The target is a two-component system response regulator from Streptomyces: MVIRGTTERLTCPFRHAGKDPAAEVAKVNLLTAREKEVLLHLGTGAGNRELAGKLGIAERTVKAHIQRIVMKLDQSTRLEAAVLSVLAHNLLCADPECRPCNTPGAQHQRAGVALS

The starting binder is a 116-residue nanobody: QVQLVESGGGLVRTGGSLRLSCAASGSISSDTMWKWYRQAPGLQREWIATIIDEENTAYASSVEGRFTGSRENEETVYLYLNNLEPEDTAVYYCEVKLLDTGQPYWGQGTQVTVSS

Co-folded model of the target and the binder:
Amino acid sequence: MVIRGTTERLTCPFRHAGKDPAAEVAKVNLLTAREKEVLLHLGTGAGNRELAGKLGIAERTVKAHIQRIVMKLDQSTRLEAAVLSVLAHNLLCADPECRPCNTPGAQHQRAGVALS
Amino acid sequence: QVQLVESGGGLVRTGGSLRLSCAASGSISSDTMWKWYRQAPGLQREWIATIIDEENTAYASSVEGRFTGSRENEETVYLYLNNLEPEDTAVYYCEVKLLDTGQPYWGQGTQVTVSS
């Protein structure tokens, strides 16, 4: 409980930092289909070794992909990119069984459909 | 050692169009991300567009549908400004960011003035 003596205003930390989460989600459109796939997995919190196994590539290649993704999204850290992955989930996920992708009113998009 | 030169600004009536260009002096051998910003008098610089290639672009909501970015070659990008309004009056800047290093380079800016 805040007691009298000061007038404190709770400021949205995103607004205070000059960030608009919706504008950041739009930047996912800068990524290639492969980069979107990596970003999707990044949002699960997996480390580079786990991601390398899931993606069938070297751990060093995963690190390079993440660095490029972070740069393209104008983020500063892997953590910020992972958060954006979650916020943009409906733009990244192609799984028809995923609840967020099938929620009424959500956009039904299949990220990086490269199936022949 | 990349230097950028913006051009194509000028005075135009409301509803008019301009094409801005940003050209690098010297060759760039890295993948690049090209951004356009603008700054109106007394306001903070505003991001308006990012172009990696024709399929990987993003726009601020204030200009989406009216402005189109395109990449002519490895060293030149354009920004097409359509349906201009007096509120679009600003100095327009381009930035190129090398995706291998994150190193940014900025142009000097070109003035766009939209009259009633």
């Amino acid at each position: 409980m805040v007691i009298r003596g000061t007038t404190e205003r709770l400021t949205c930390p995103f607004r205070h930092a000059g960030k608009d989460p919706a504008a950041e989600v739009a930047k996912v459109n800068l990524l290639t289909a492969r980069e979107k796939e990596v970003l999707l997995h990044l949002g699960t919190g997996a480390g580079n070794r786990e991601l390398a196994g899931k993606l069938g590539i070297a751990e060093r290649t995963v690190k390079a992909h993440i660095q490029r993704i972070v740069m393209k999204l104008d983020q500063s850290t892997r953590l910020e990119a992972a958060v954006l992955s979650v916020l943009a989930h409906n733009l990244l996920c192609a799984d028809p069984e995923c609840r967020p992708c099938n929620t009424p009113g959500a956009q039904h998009q299949r990220a990086g459909v490269a199936l022949s | 050692q990349v230097q950028l030169v913006e051009s194509g600004g000028g005075l135009v009536r409301t509803g008019g169009s301009l094409r801005l260009s940003c050209a690098a002096s010297g060759s760039i051998s890295s993948d690049t991300m090209w951004k356009w910003y603008r700054q109106a008098p007394g306001l903070q610089r505003e991001w308006i567009a990012t172009i990696i290639d024709e399929e990987n672009t993003a726009y601020a909501s204030s200009v989406e549908g009216r402005f189109t970015g395109s990449r002519e070659n490895e060293e030149t990008v354009y920004l097409y400004l359509n349906n201009l309004e007096p509120e679009d009056t600003a100095v327009y800047y381009c930035e190129v960011k090398l995706l291998d290093t994150g190193q940014p380079y900025w142009g000097q800016g070109t003035q766009v003035t939209v009259s009633s």

Residues are numbered sequentially along each chain, not by an antibody scheme. Every structure and binding effect here is a computed estimate, not a measurement.

The nanobody sits on a largely helical patch. Its CDR2 residues Thr50, Ile52, Asn56 and Ala58 gather around target Leu30. Binder Met33, Ile52 and Leu99 rest against target Lys72, and Leu99 also meets target Met71. Salt bridges join binder Asp31 and Asp100 to target Arg68, and binder Lys35 and Lys97 to target Asp74. Each variant mutates the parent, the best binder so far.

How is p.Ile52Leu with p.Gly102Lys expected to bind relative to the parent? Binding is likely impaired. In the parent, CDR2's Ile52 lies against target Leu30 and Lys72, while CDR3's Gly102 grazes target Met71. The variant finds no reliable pose, so either the shifted branch or the added charge could be responsible.

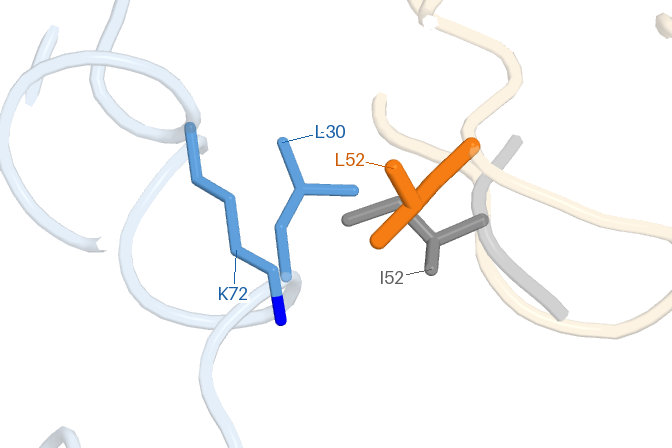
The p.Ile52Leu site with target Leu30 and Lys72; close-ups show old side chains in gray, new ones in orange and target residues in blue. These views use one predicted model apiece and draw its polar contacts as dashes; some don't hold up in repeat predictions, and the text doesn't count them.

How does p.Trp34Phe with p.Gln103Ala alter the interaction? The predicted interaction is enhanced, making this the parent. Neither position, in CDR1 and CDR3 respectively, touches the target steadily before or after. Binder Lys97, however, now rests on target Met71 and hydrogen-bonds to its backbone, suggesting that the smaller side chains help CDR3 settle.

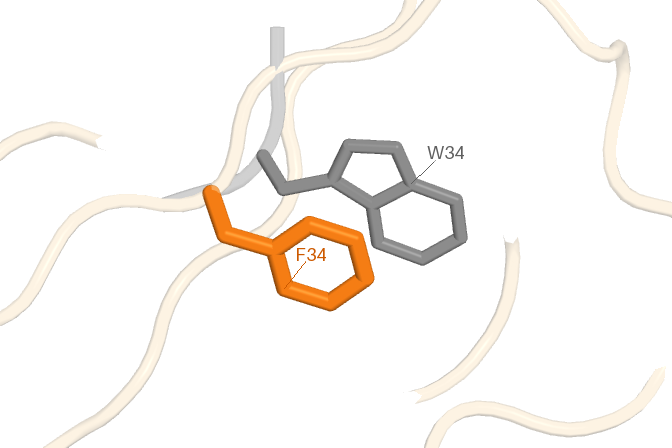
The p.Trp34Phe site, with no target residue near enough to draw.

Could p.Thr50Ser give a tighter hold? Yes, the modelled hold is tighter, and the mutation is kept. Serine retains threonine's contact with target Leu30, which binder Met33 now reaches too. Removing a methyl group may let that leucine nestle further in.

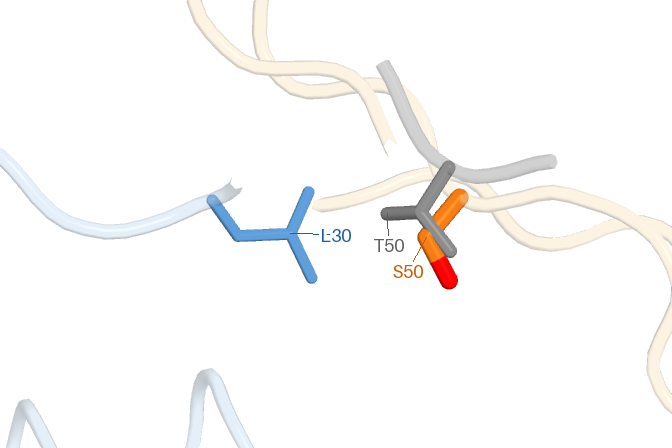
The p.Thr50Ser site with target Leu30.

Does p.Thr57Ser with p.Asp100Glu compromise binding? Yes, severely, in the prediction, and the binder adopts another pose. Position 57 in CDR2 goes from brushing target Asn29 and Leu30 to brushing Met71. Asp100, which in this parent only skims target Gln67 and Met71, becomes a glutamate paired with target Arg78. The new salt bridge apparently cannot make up for the rearrangement.

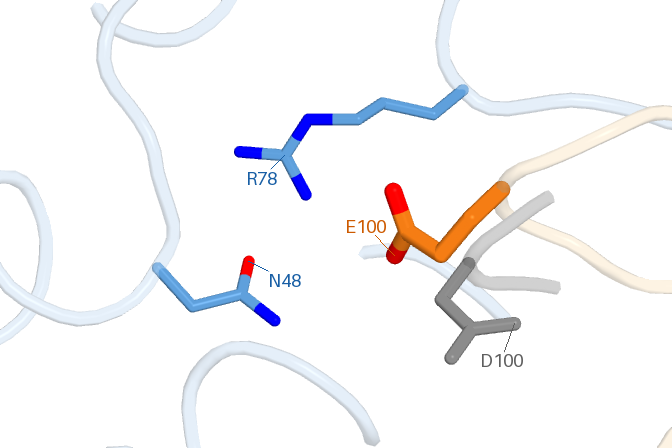
The p.Asp100Glu site with target Asn48 and Arg78, the old binder overlaid on the new pose.

Does p.Leu99Tyr with p.Asp100Asn push affinity up or down? Far down, by prediction, with no dependable pose. The parent's Leu99 fits against target Met71 and Lys72, where a broad aromatic ring may not fit, though losing the neighbouring charge could also matter.

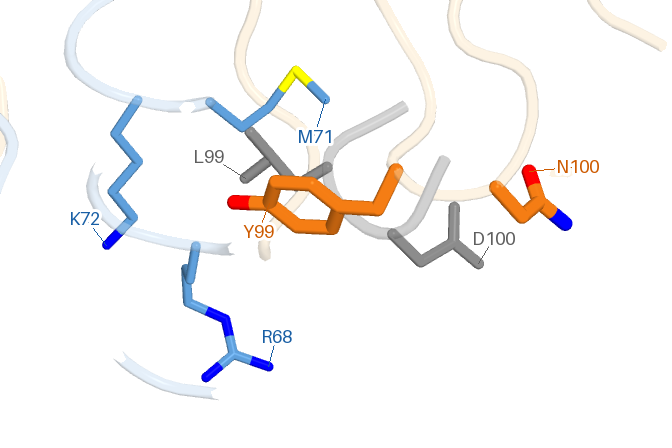
The p.Leu99Tyr and p.Asp100Asn sites with target Arg68, Met71 and Lys72.

Does the p.Met33Asp and p.Leu99Pro variant lose or gain affinity? It is predicted to lose a great deal, and its placement is uncertain. Met33 covers target Leu30 and Lys72, and Leu99 covers Met71 and Lys72. Aspartate brings charge to a greasy contact and proline constrains the backbone, so either could spoil the fit.

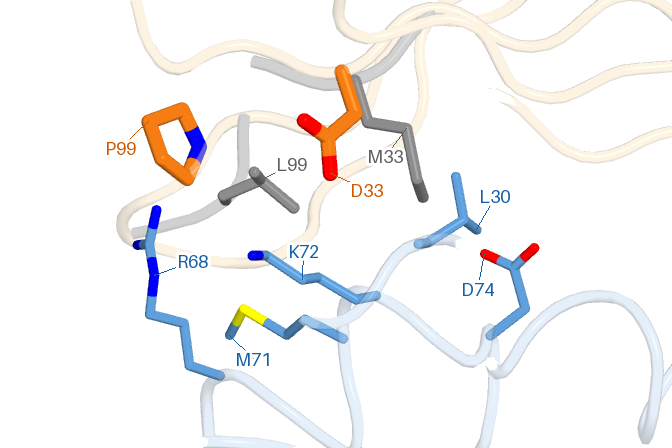
The p.Leu99Pro and p.Met33Asp sites with target Leu30, Arg68, Met71, Lys72 and Asp74, the variant overlaid on the earlier pose.

What is expected of p.Ile52Gln with p.Asp100Thr? Binding is likely weaker than the parent's. Glutamine keeps isoleucine's contact with target Lys72 but loses Leu30, while threonine skims target Gln67 and Met71 as aspartate does. The lost hydrophobic contact is a plausible cause, though not an isolated one.

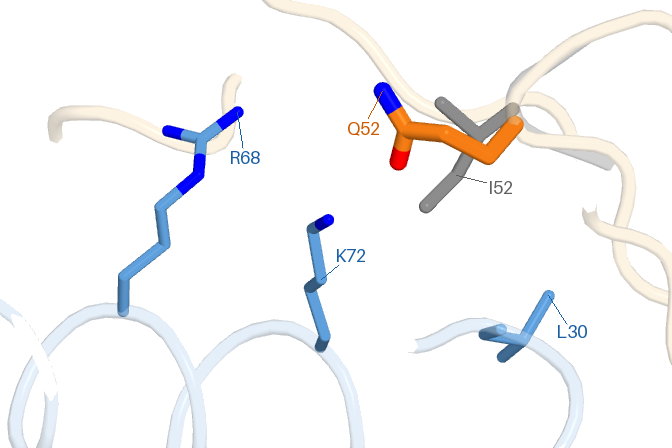
The p.Ile52Gln site with target Leu30, Arg68 and Lys72.

What does p.Glu54Asp do to the interaction? It strengthens the computed interaction and is carried forward. This CDR2 side chain shortens and keeps its charge, but neither form engages the target steadily, so contacts do not explain the gain.

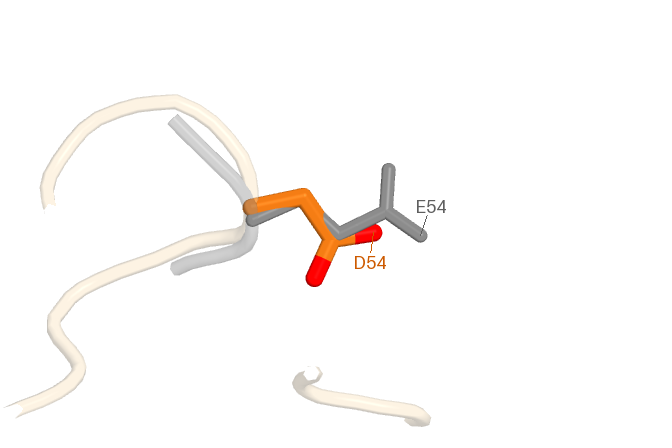
The p.Glu54Asp site, with no target residue near enough to draw.

Could p.Asp100Tyr with p.Gly102Asp tighten the hold? No, the predicted hold is much looser. Both parent residues graze target Met71; afterwards, Tyr100 brushes target Gln67 and Asp102 has no lasting contact. Binder Lys97 loses its hydrogen bond to target Met71 and its salt bridge to Asp74, and binder Leu99 trades target Lys72 for Gln67. CDR3 seems to have slipped.

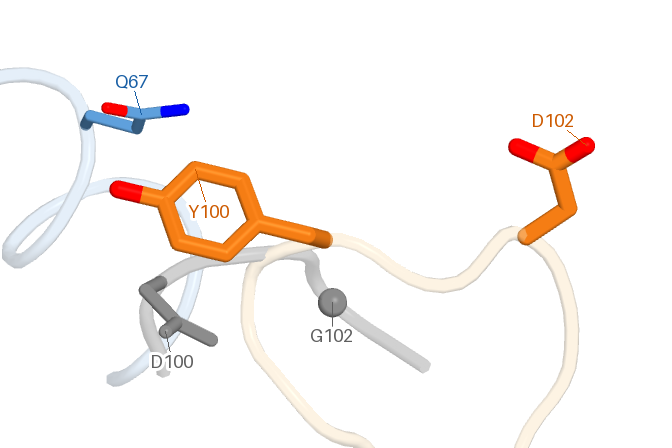
The p.Asp100Tyr and p.Gly102Asp sites with target Gln67, the old binder overlaid on the new pose.

Does p.Ser30Asp compromise binding? Yes, predicted binding weakens. This CDR1 position makes no stable target contact as either residue, so the cost of the added charge goes unexplained.

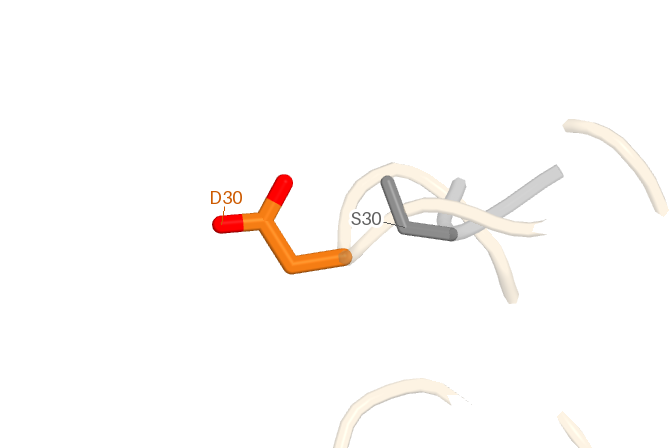
The p.Ser30Asp site, with no target residue near enough to draw.

Which way does p.Ser50Gln with p.Asp100Glu move affinity? Sharply down, in the model. Gln50 keeps serine's contact with target Leu30 and adds packing and a hydrogen bond with target Lys27, while position 100 shifts its faint touch from target Met71 to Gln67. Glutamine may be too bulky, but Glu100 has now appeared in two poor variants and could be the cause.

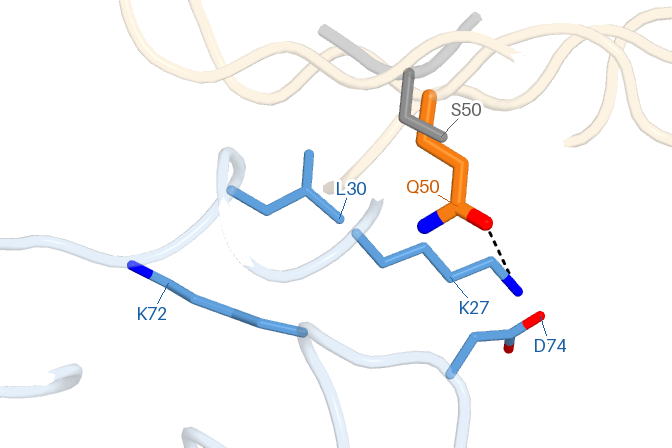
The p.Ser50Gln site with target Lys27, Leu30, Lys72 and Asp74.

Is affinity lost or gained with p.Asn56Val and p.Asp100Pro? Much is expected to be lost, and no convincing pose emerges. The parent's Asn56 leans on target Leu30, and Asp100 just reaches target Met71. Valine removes a polar amide and proline stiffens CDR3, and their effects cannot be separated.

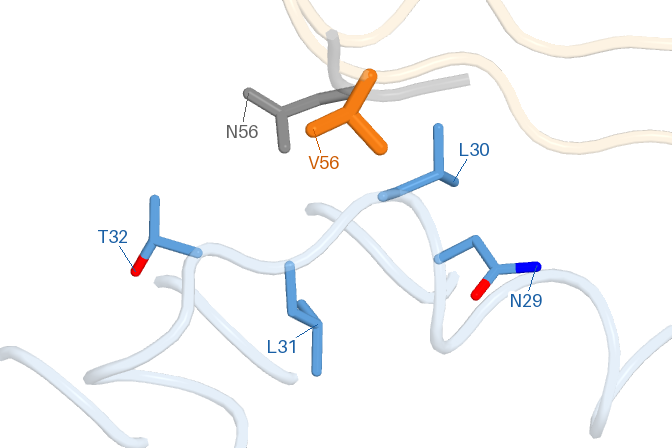
The p.Asn56Val site with target Asn29, Leu30, Leu31 and Thr32, the variant overlaid on the earlier pose.

How should p.Met33Gln with p.Ala58Tyr compare with the parent? Binding is likely far poorer, with no trustworthy pose. Met33 lies against target Leu30 and Lys72, and Ala58 against Lys27 and Leu30. Extra polarity at the first site or bulk at the second could disturb the packing around that leucine.

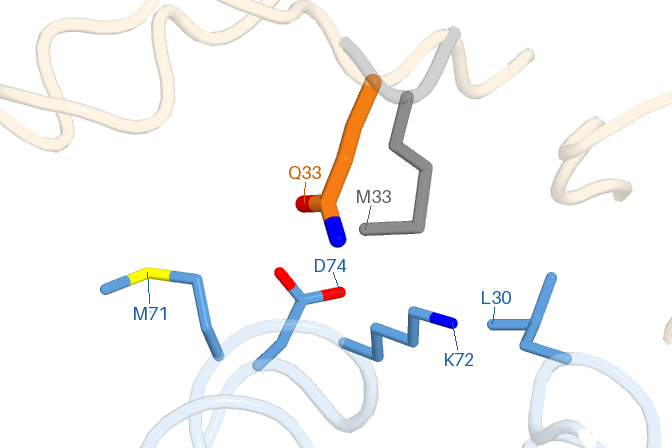
The p.Met33Gln site with target Leu30, Met71, Lys72 and Asp74, the variant overlaid on the earlier pose.

How does p.Ala58Gly change the interaction? The modelled interaction is diminished. Alanine presses against target Lys27 and Leu30, whereas glycine only grazes Ala26 and Leu30. The methyl group appears to fill useful space.

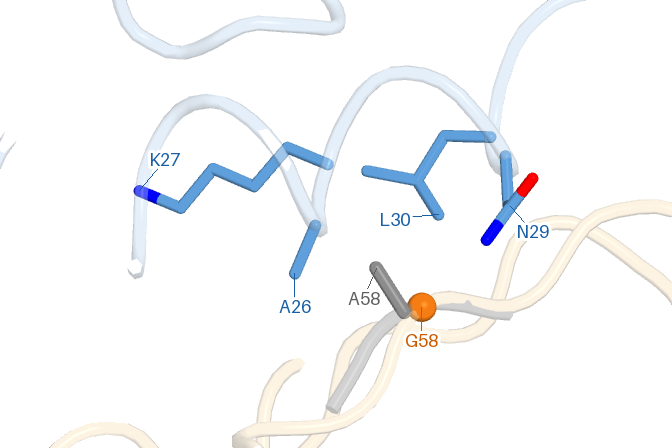
The p.Ala58Gly site with target Ala26, Lys27, Asn29 and Leu30.

Could p.Ala58Val make the hold tighter? No, the computed hold is far looser, and the pose becomes uncertain. Together with the glycine and tyrosine variants, this suggests that the space beside target Lys27 and Leu30 takes a methyl group and little more.

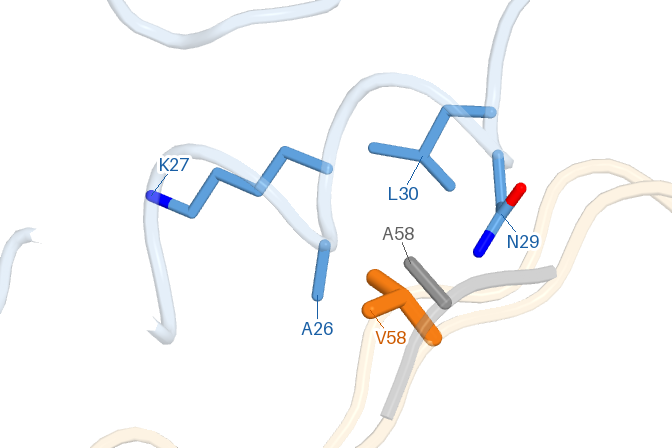
The p.Ala58Val site with target Ala26, Lys27, Asn29 and Leu30.

Does p.Leu99Ile compromise binding? Yes, it is predicted to do so heavily. Isoleucine keeps leucine's contact with target Lys72 but loses Met71. The two are equal in size and similarly hydrophobic, so shape probably matters here, consistent with the tyrosine and proline variants.

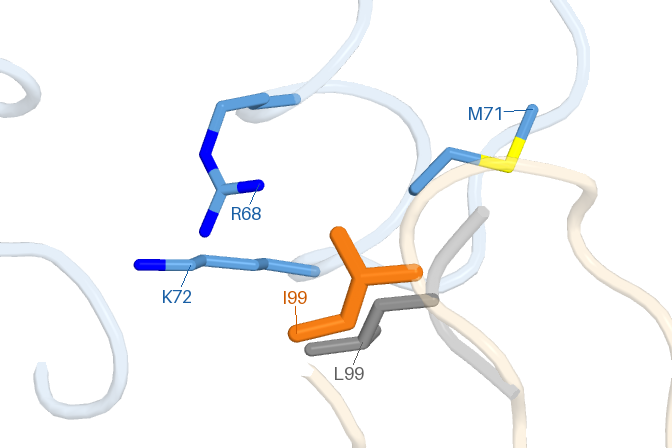
The p.Leu99Ile site with target Arg68, Met71 and Lys72.

Does p.Asp53Asn with p.Asp100Ser send affinity up or down? Up, by prediction, and both mutations are kept. Position 53 in CDR2 has no steady target contact either way, and Ser100 gives up aspartate's light touch on target Met71. Binder Asn56 gains a hydrogen bond to the backbone of target Asn29. Shedding negative charge may help the loops settle, but neither mutation can be credited alone.

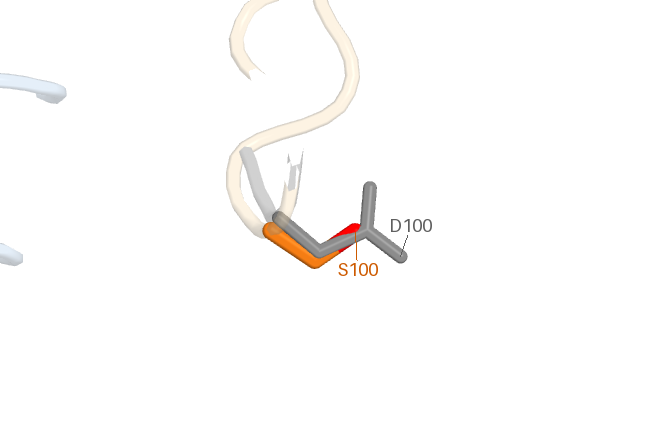
The p.Asp100Ser site, with no target residue near enough to draw.

That variant is the best overall, with a confidently modelled interface and far better predicted binding than the start. It carries p.Trp34Phe, p.Thr50Ser, p.Asp53Asn, p.Glu54Asp, p.Asp100Ser and p.Gln103Ala.

Its sequence is: QVQLVESGGGLVRTGGSLRLSCAASGSISSDTMFKWYRQAPGLQREWIASIINDENTAYASSVEGRFTGSRENEETVYLYLNNLEPEDTAVYYCEVKLLSTGAPYWGQGTQVTVSS

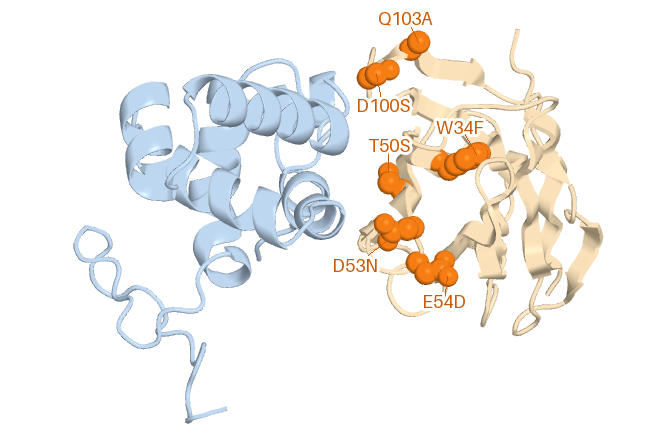
The final complex, with the target in pale blue, the binder in pale orange and side chains that differ from the start as orange spheres.

What, then, does this target want from a binder? The predictions favor a close, mostly nonpolar fit around target Leu30, Met71 and Lys72. In the binder, that means hydrophobic Met33 and Ile52, a small serine at 50, alanine at 58 and leucine at 99, with framework Trp47 against target Ala23 and Lys27. Polar contacts complete the site, though most go untested by mutation: binder Asp31 pairs with target Arg68, binder Lys35 and Lys97 pair with target Asp74, and binder Asn56 and Lys97 hydrogen-bond to the target's backbone.

The predictions disfavor glycine or valine at binder position 58, isoleucine at 99 and aspartate at 30. On the weaker evidence of paired mutations, they also disfavor polar replacements at 33 and 52, and glutamate, tyrosine or proline at 100. The predicted gains come from smaller or similarly sized side chains, mostly outside direct contact, that leave the central packing intact.